Researcher: The target is Veg protein from Bacillota: MAAKGILSAIKEDLDAYVGKKIRLKANRGRKKVIERVGILEKTYPNIFVVKLDEKKNSVRRVSFSYTDILTEAVELTVCREDGEVKICGNKS

The starting antibody Fv, numbered sequentially along each chain, is: VH: QITLKESGPTLVKPTQTLTLTCTFSGFSVALNNFVASWIRQPPGKALEWLASILGYRYTAYNPSLKSRLTVTKDTSKNQVVLTMTNMDPVDTATYYCARVSLSTFDYWGQGTLVTVSS VL: DIQMTQSPSSLSTSVGDRVTITCRASQDIVTKLAWYQQKPGKAPKLLIYDADSLDSGVASRFSGSGSGTDFTFTISSLQPEDVATYFCQQSFNYPYTFGQGTKLEIK

Predicted complex (target, then binder):
């Protein structure tokens, strides 16, 4: 397993879930994590975009790097009809 | 409270290798969510990102400098180390280390000026 | 590499005035843009990340907006302590790149 392409592998995992409802958790230090629900809107070579589930007349998009998943600074869970699938960096 | 401090030589001759050390306090470099970067700023010029080190096994380097840069970490001393080979007068700059969170630099060291001169 | 172009390069205005600085990316970077403040002889300080999100402990007079290629940084009411150089940074692709900065002074 080469380090080259690890971020590409994370992107490939996410590509399958474009358009799906997701839950994200973001760590910003020792404080309570921020948790949001939204739609995985688009994947780019180095970042992905989530359209947040917010109140009427509010469209909010947030973006994260695949390195944020690799380092677990952001955890992404795909919400499916048959359960939830966590997207992780392949570090096992 | 997280603090970062750069240390190393302030004067380097052309062709020599620069080694700078960033010492973290209040945060462990051994954590899997640890991300740090080296950034430099030539006098009066824009900041230039040099490299990032993530967790256990990933480093990213500025492609324009990649052959000259190595970033490692020393978990026993809670440090990140930058090595830059074949220094040239154009490399004269203030060198910063910074912690990365969500792809931004939220904590910076005070910086160290490195002058490259005969 | 993604080039970040700031405007204006310098600006002189009065305490209490509204200040606007723009940053243009050479390609679509979605919202992967941060704004920093740097005072002479000091390290940069993060003010805004992800185009419009204020970092913890940063005064509410600072704000950011934009997406795609055009981004705006605003100080709603300039204070004496805001004299500094301000610059943007993209984190859409490696290498991360910075704007050349905008020097802000009080006349």
């Amino acid at each position: 397993m080469a380090a080259k392409g690890i971020l590409s592998a994370i992107k490939e995992d996410l590509d399958a879930y474009v358009g799906k409802k997701i839950r994200l958790k973001a760590n910003r230090g020792r404080k309570k994590v921020i948790e949001r629900v939204g739609i995985l809107e688009k994947t780019y070579p180095n970042i992905f975009v989530v359209k947040l589930d917010e109140k009427k007349n509010s469209v909010r998009r947030v973006s994260f790097s695949y390195t944020d998943i690799l380092t677990e600074a952001v955890e992404l869970t795909v919400c499916r009809e048959d359960g939830e699938v966590k997207i992780c960096g392949n570090k096992s | 409270q997280i603090t970062l401090k750069e240390s190393g030589p302030t004067l380097v001759k052309p062709t020599q290798t620069l080694t700078l050390t960033c010492t973290f306090s209040g945060f462990s470099v051994a954590l899997n969510n640890f991300v740090a970067s080296w950034i430099r700023q030539p006098p009066g010029k824009a900041l230039e990102w040099l490299a990032s080190i993530l967790g256990y096994r990933y480093t990213a380097y500025n492609p324009s400098l990649k052959s000259r840069l190595t970033v490692t970490k020393d978990t026993s001393k809670n440090q990140v180390v930058l090595t830059m080979t074949n220094m040239d007068p154009v490399d004269t700059a203030t060198y910063y280390c910074a912690r990365v969170s969500l792809s931004t630099f939220d904590y910076w060291g005070q910086g160290t000026l490195v002058t490259v001169s005969s | 590499d993604i080039q970040m172009t700031q405007s204006p390069s310098s600006l002189s205005t009065s305490v209490g005035d509204r200040v606007t600085i723009t940053c243009r990316a050479s390609q679509d970077i979605v919202t992967k843009l941060a704004w920093y403040q740097q005072k002479p002889g000091k390290a940069p300080k993060l003010l805004i990340y992800d185009a419009d999100s204020l970092d913890s402990g940063v005064a509410s007079r600072f704000s950011g907006s934009g997406s795609g290629t055009d981004f705006t940084f605003t100080i709603s009411s300039l204070q004496p302590e805001d004299v500094a150089t301000y610059f943007c940074q993209q984190s859409f692709n490696y290498p991360y790149t910075f704007g050349q900065g905008t020097k802000l002074e009080i006349k």

Modeller: None of these binders has been made or tested; their structures and binding changes are all predictions.

Researcher: What happens with N to E at position 32 and S to G at position 103 of the heavy chain (HC), plus V to K at position 30 of the light chain (LC)?

Modeller: Computed binding goes down sharply, so the starting design stays. Beforehand, LC V30 rests against target Y44, HC N32 grazes target T71 and E72, and HC S103 grazes target S65 and D68. The variant cannot be placed reliably. A glutamate might repel target E72, but no single mutation can be blamed.

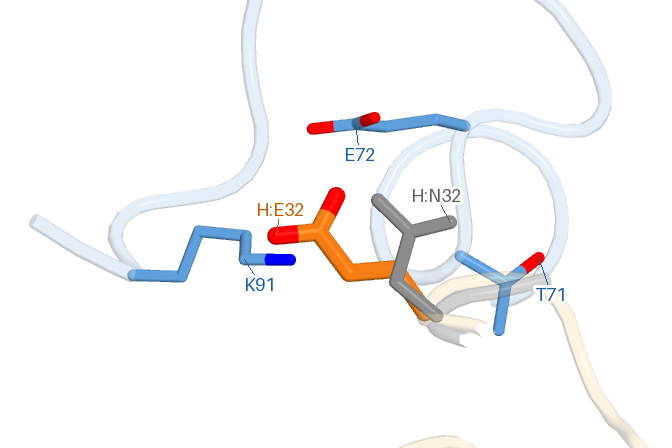
HC N to E at position 32, overlaid on the earlier pose, with the old side chain gray, the new one orange, and target T71, E72 and K91 blue. Only one of the repeated predictions is pictured each time, with dashes for its possible hydrogen bonds; some don't hold up in repeat predictions, and the text doesn't count them.

Researcher: And HC R to K at position 57?

Modeller: Computed binding goes up, making this the best design so far. The arginine, in CDR-H2, has no lasting target contact, whereas the lysine lies against target M1 and their backbones share a hydrogen bond. Neighbouring HC Y58 gains target M1, I6 and L70, though LC S53 loses its hydrogen bond to target R60. With charge unchanged, a better fit around the target's N-terminus seems the likely cause.

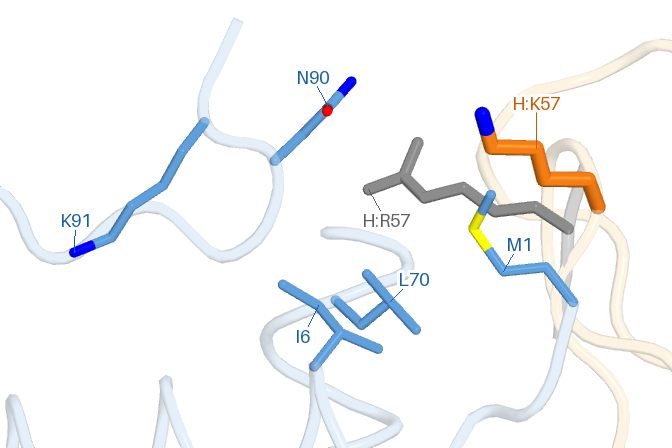
HC R to K at position 57, with target M1, I6 and L70.

Researcher: What about adding HC N to K at position 32 and HC L to F at position 102?

Modeller: The pair sends computed binding up, and both carry forward. HC K32, in CDR-H1, turns a glancing contact with target E72 into a salt bridge. In CDR-H3, HC F102 keeps the leucine's contacts with target R28, F64 and D68 and adds A26, N27, A73 and V74. The broad ring plausibly fills this site better, although this design cannot separate the mutations.

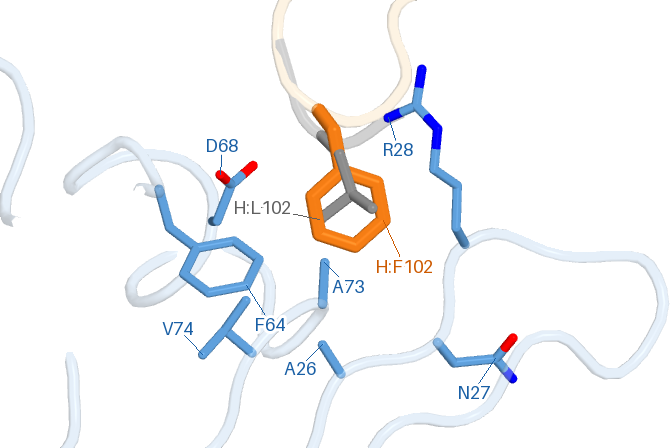
HC L to F at position 102, among target A26, N27, R28, F64, D68, A73 and V74.

Researcher: How does LC F to V at position 92 fare?

Modeller: Computed binding goes down, so phenylalanine stays. Its ring, in CDR-L3, spans target Y44 and I47, while valine reaches only I47. Contacts gained elsewhere on the LC apparently cannot replace the aromatic packing.

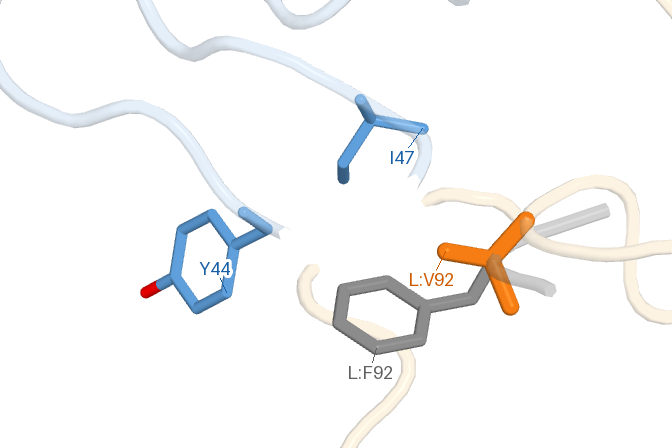
LC F to V at position 92, beside target Y44 and I47.

Researcher: Take HC L to I at position 54, HC F to Y at position 102 and LC T to H at position 31 together.

Modeller: With these, computed binding goes up, and this becomes the best design so far. HC I54 meets target T67 as leucine does. HC Y102 loses target V74 but hydrogen-bonds to the backbone of target N27 and A73. In CDR-L1, where threonine only skims target S63, LC H31 hydrogen-bonds to it and leans on target V62. LC K32 and N93 give up hydrogen bonds to the target's S63 backbone and N46, respectively. The credit cannot be divided here.

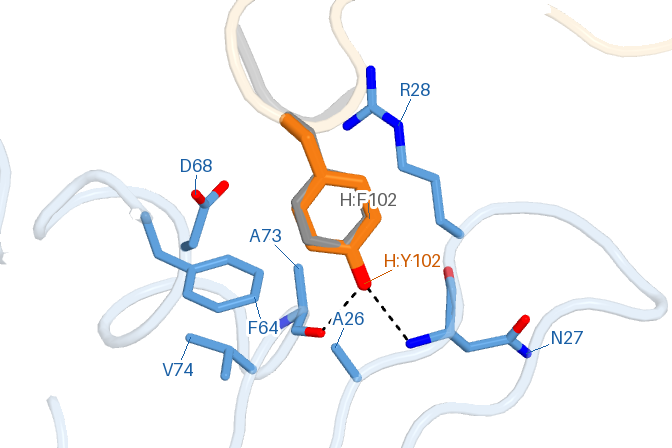
HC F to Y at position 102, with target N27, R28, F64 and A73.

Researcher: What does LC Y to D at position 94 do?

Modeller: Computed binding holds steady, and the mutation is not kept. The backbone hydrogen bond from LC Y94 to target N46 fades to a light touch, while the backbone of LC L54 gains one to target K32, possibly compensating.

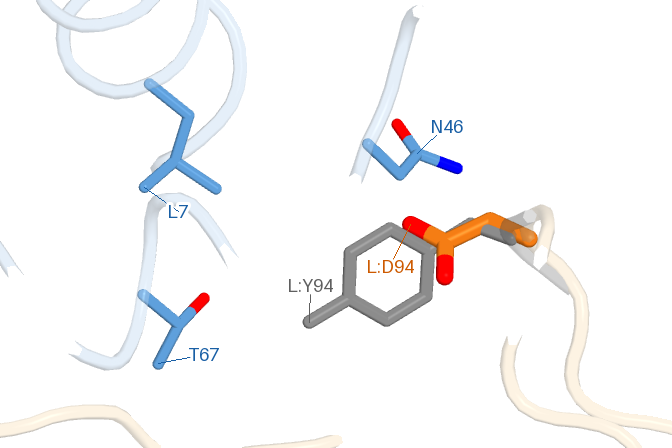
LC Y to D at position 94, with target L7, N46 and T67.

Researcher: And HC Y to F at position 102 with LC K to M at position 32?

Modeller: There is little change in computed binding, so neither is adopted. Phenylalanine gives up the hydrogen bonds to the target backbone and regains target V74. Methionine covers target I47 and S63 like lysine, without hydrogen-bonding to S63. Those bonds may be dispensable, or offset as LC H31 settles against target S63 and LC N93 regains its bond to target N46.

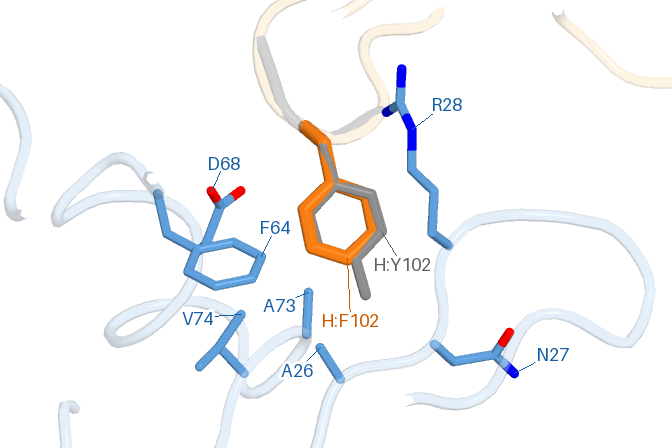
HC Y to F at position 102, with target N27, F64, A73 and V74.

Researcher: Suppose HC Y to F at position 102 comes with HC S to F at position 101.

Modeller: Computed binding stays level, and the best design so far stands. HC F101 lies against target R28, which serine only brushes. HC F102 loses the hydrogen bonds and trades target A26 for V74. This suggests that the ring at position 102 matters more than its hydroxyl.

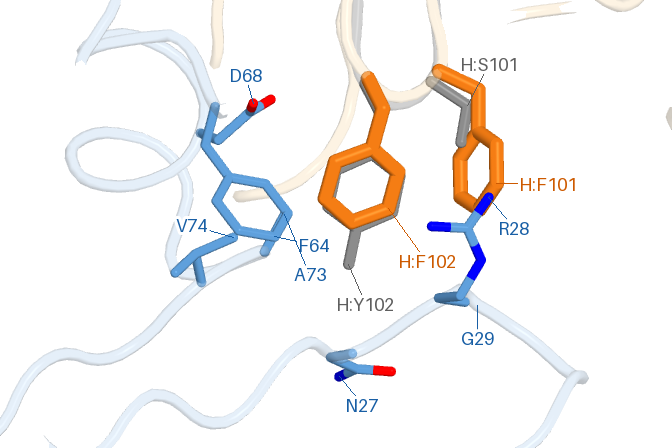
HC Y to F at position 102 and S to F at position 101, with target N27, R28, G29 and F64.

Researcher: What about LC H to W at position 31?

Modeller: It leaves computed binding about the same, so histidine stays. Tryptophan retains target V62 and the hydrogen bond to S63, and spreads onto target V49 and R61. The contacts do not explain why wider coverage brings nothing.

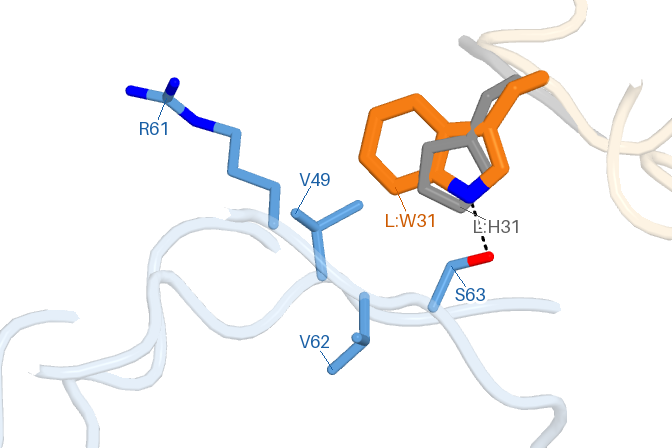
LC H to W at position 31, with target V49, R61, V62 and S63.

Researcher: And HC K to G at position 32?

Modeller: Computed binding hardly moves, and lysine is retained. Glycine loses the salt bridge to target E72 and merely grazes T71. The bridge therefore seems to add little, which points to the ring at HC position 102 as the likelier source of their earlier joint gain.

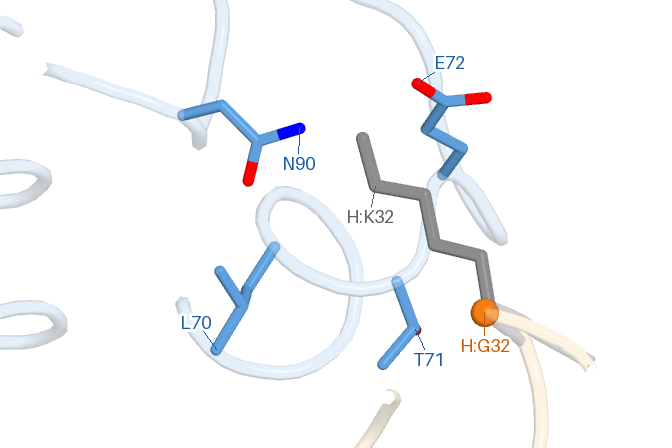
HC K to G at position 32, near target L70, T71 and E72.

Researcher: How about HC S to Q at position 101?

Modeller: Computed binding is essentially unchanged, so serine stays. Glutamine swaps a faint contact with target R28 for similarly faint ones with N27 and G29.

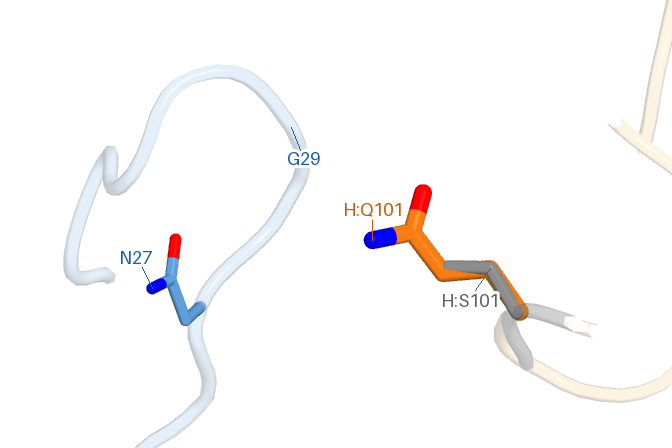
HC S to Q at position 101, with target N27 and G29.

Researcher: And HC S to G at position 101?

Modeller: Again computed binding is level, and serine remains. Glycine makes no lasting target contact, so the serine's brush with target R28 appears unimportant.

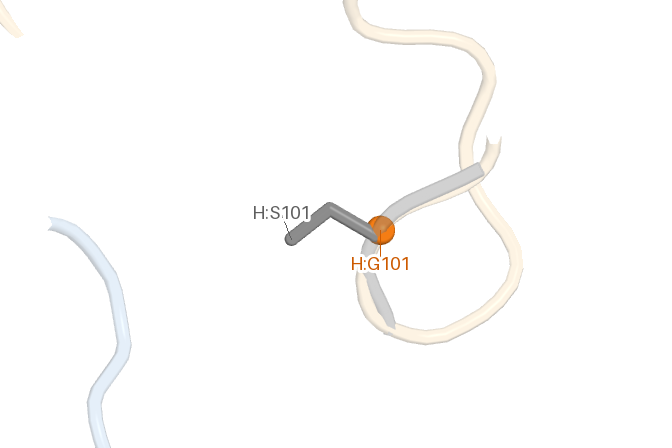
HC S to G at position 101, with no target residue near enough to draw.

Researcher: What follows from LC Y to L at position 49?

Modeller: Computed binding shows no real shift, and tyrosine is kept. This framework ring rests on target R28, which leucine scarcely reaches, and HC Y102 also loses target A26. Both losses seem tolerable.

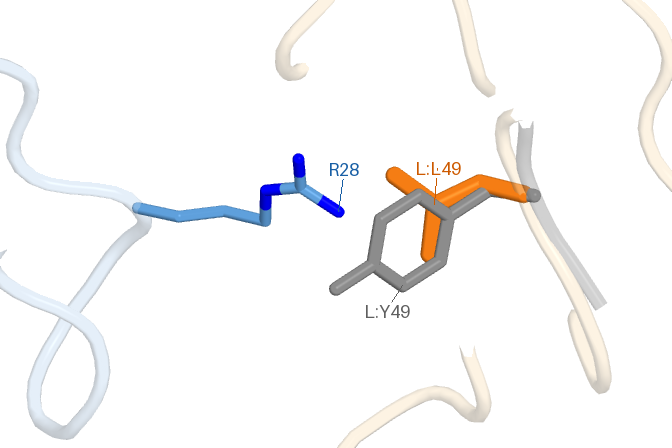
LC Y to L at position 49, beside target R28.

Researcher: Consider HC S to N at position 103 with LC S to D at position 56.

Modeller: Computed binding stays about where it is, and neither carries forward. HC N103 turns a slight contact with target S65 into a hydrogen bond. LC D56, in CDR-L2, just reaches target R30 and K31, where serine has no stable contact. Such polar contacts may only repay the cost of displacing water.

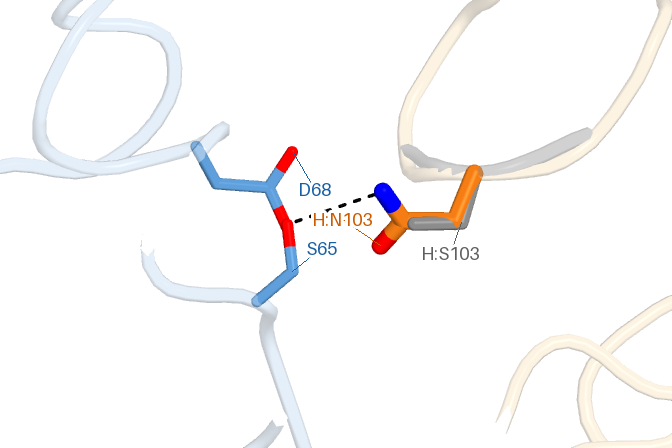
HC S to N at position 103, with target S65 and D68.

Researcher: What about HC S to Y at position 101 with LC Y to F at position 49?

Modeller: Computed binding is much the same, so both are left out. Going beyond serine's light touch, HC Y101 lies against target R28, hydrogen-bonds to it through its own backbone, and bonds to the backbone of target N27. LC F49 preserves the ring contact with target R28. The added contacts leave the flat result unexplained.

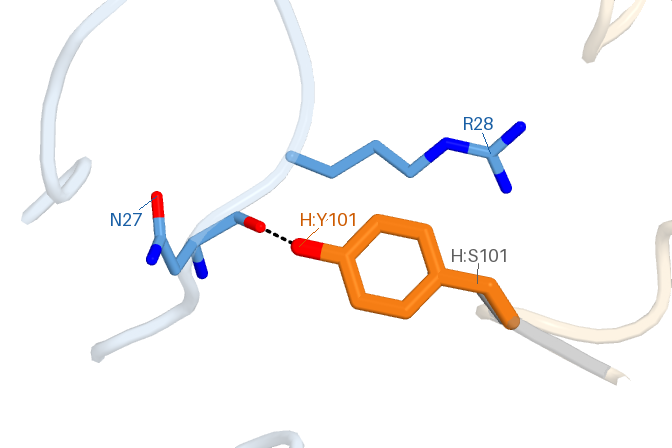
HC S to Y at position 101, with target N27 and R28.

Researcher: And HC V to L at position 35 with LC N to Y at position 93?

Modeller: Computed binding remains flat, and the best design so far is unchanged. HC V35 skims target T67 and T71, while leucine skims only T67. LC Y93 settles on target P45, replacing loose contacts with P45 and N46, and HC I54 gains target L70, without evident benefit.

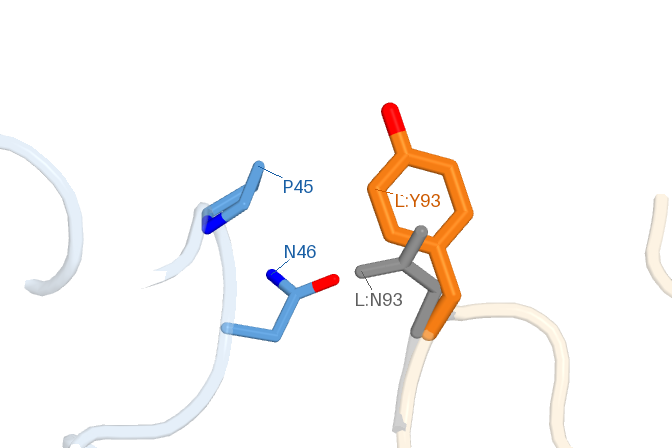
LC N to Y at position 93, with target P45 and N46.

Researcher: Which design comes out best overall?

Modeller: The one carrying HC K32, I54, K57 and Y102 with LC H31. Its computed binding is far above the start's, and its interface is confidently predicted: VH: QITLKESGPTLVKPTQTLTLTCTFSGFSVALKNFVASWIRQPPGKALEWLASIIGYKYTAYNPSLKSRLTVTKDTSKNQVVLTMTNMDPVDTATYYCARVSYSTFDYWGQGTLVTVSS VL: DIQMTQSPSSLSTSVGDRVTITCRASQDIVHKLAWYQQKPGKAPKLLIYDADSLDSGVASRFSGSGSGTDFTFTISSLQPEDVATYFCQQSFNYPYTFGQGTKLEIK

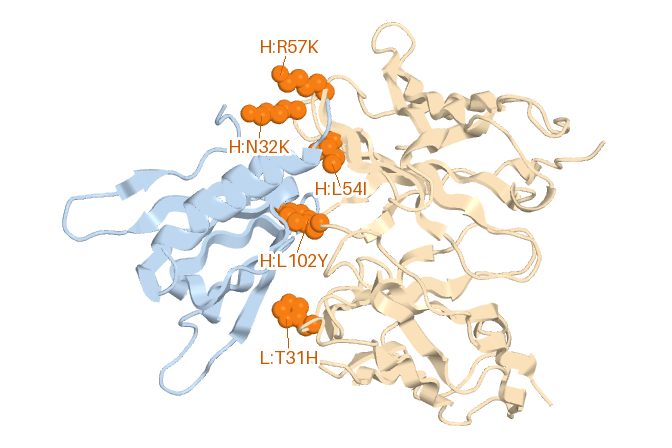
The whole final complex, with the target pale blue, the binder pale orange, and side chains that differ from the start as orange spheres.

Researcher: What does this target want from a binder?

Modeller: The predictions favor an aromatic ring, tyrosine or phenylalanine, at HC position 102 among target N27, R28, F64, D68 and A73, and phenylalanine at LC position 92 across target Y44 and I47. They favor lysine over arginine at HC position 57, with HC Y58 against target M1, A3, I6 and L70, and the backbones of HC K57 and T59 hydrogen-bonding to the target's N-terminus. At LC position 31, histidine and tryptophan, both rings able to hydrogen-bond to target S63, serve about equally.

HC position 101 tolerates very different side chains, and extra contacts there or at LC position 93 bring no predicted gain. The predictions argue against shrinking LC F92 to valine, and strongly against combining HC E32, HC G103 and LC K30.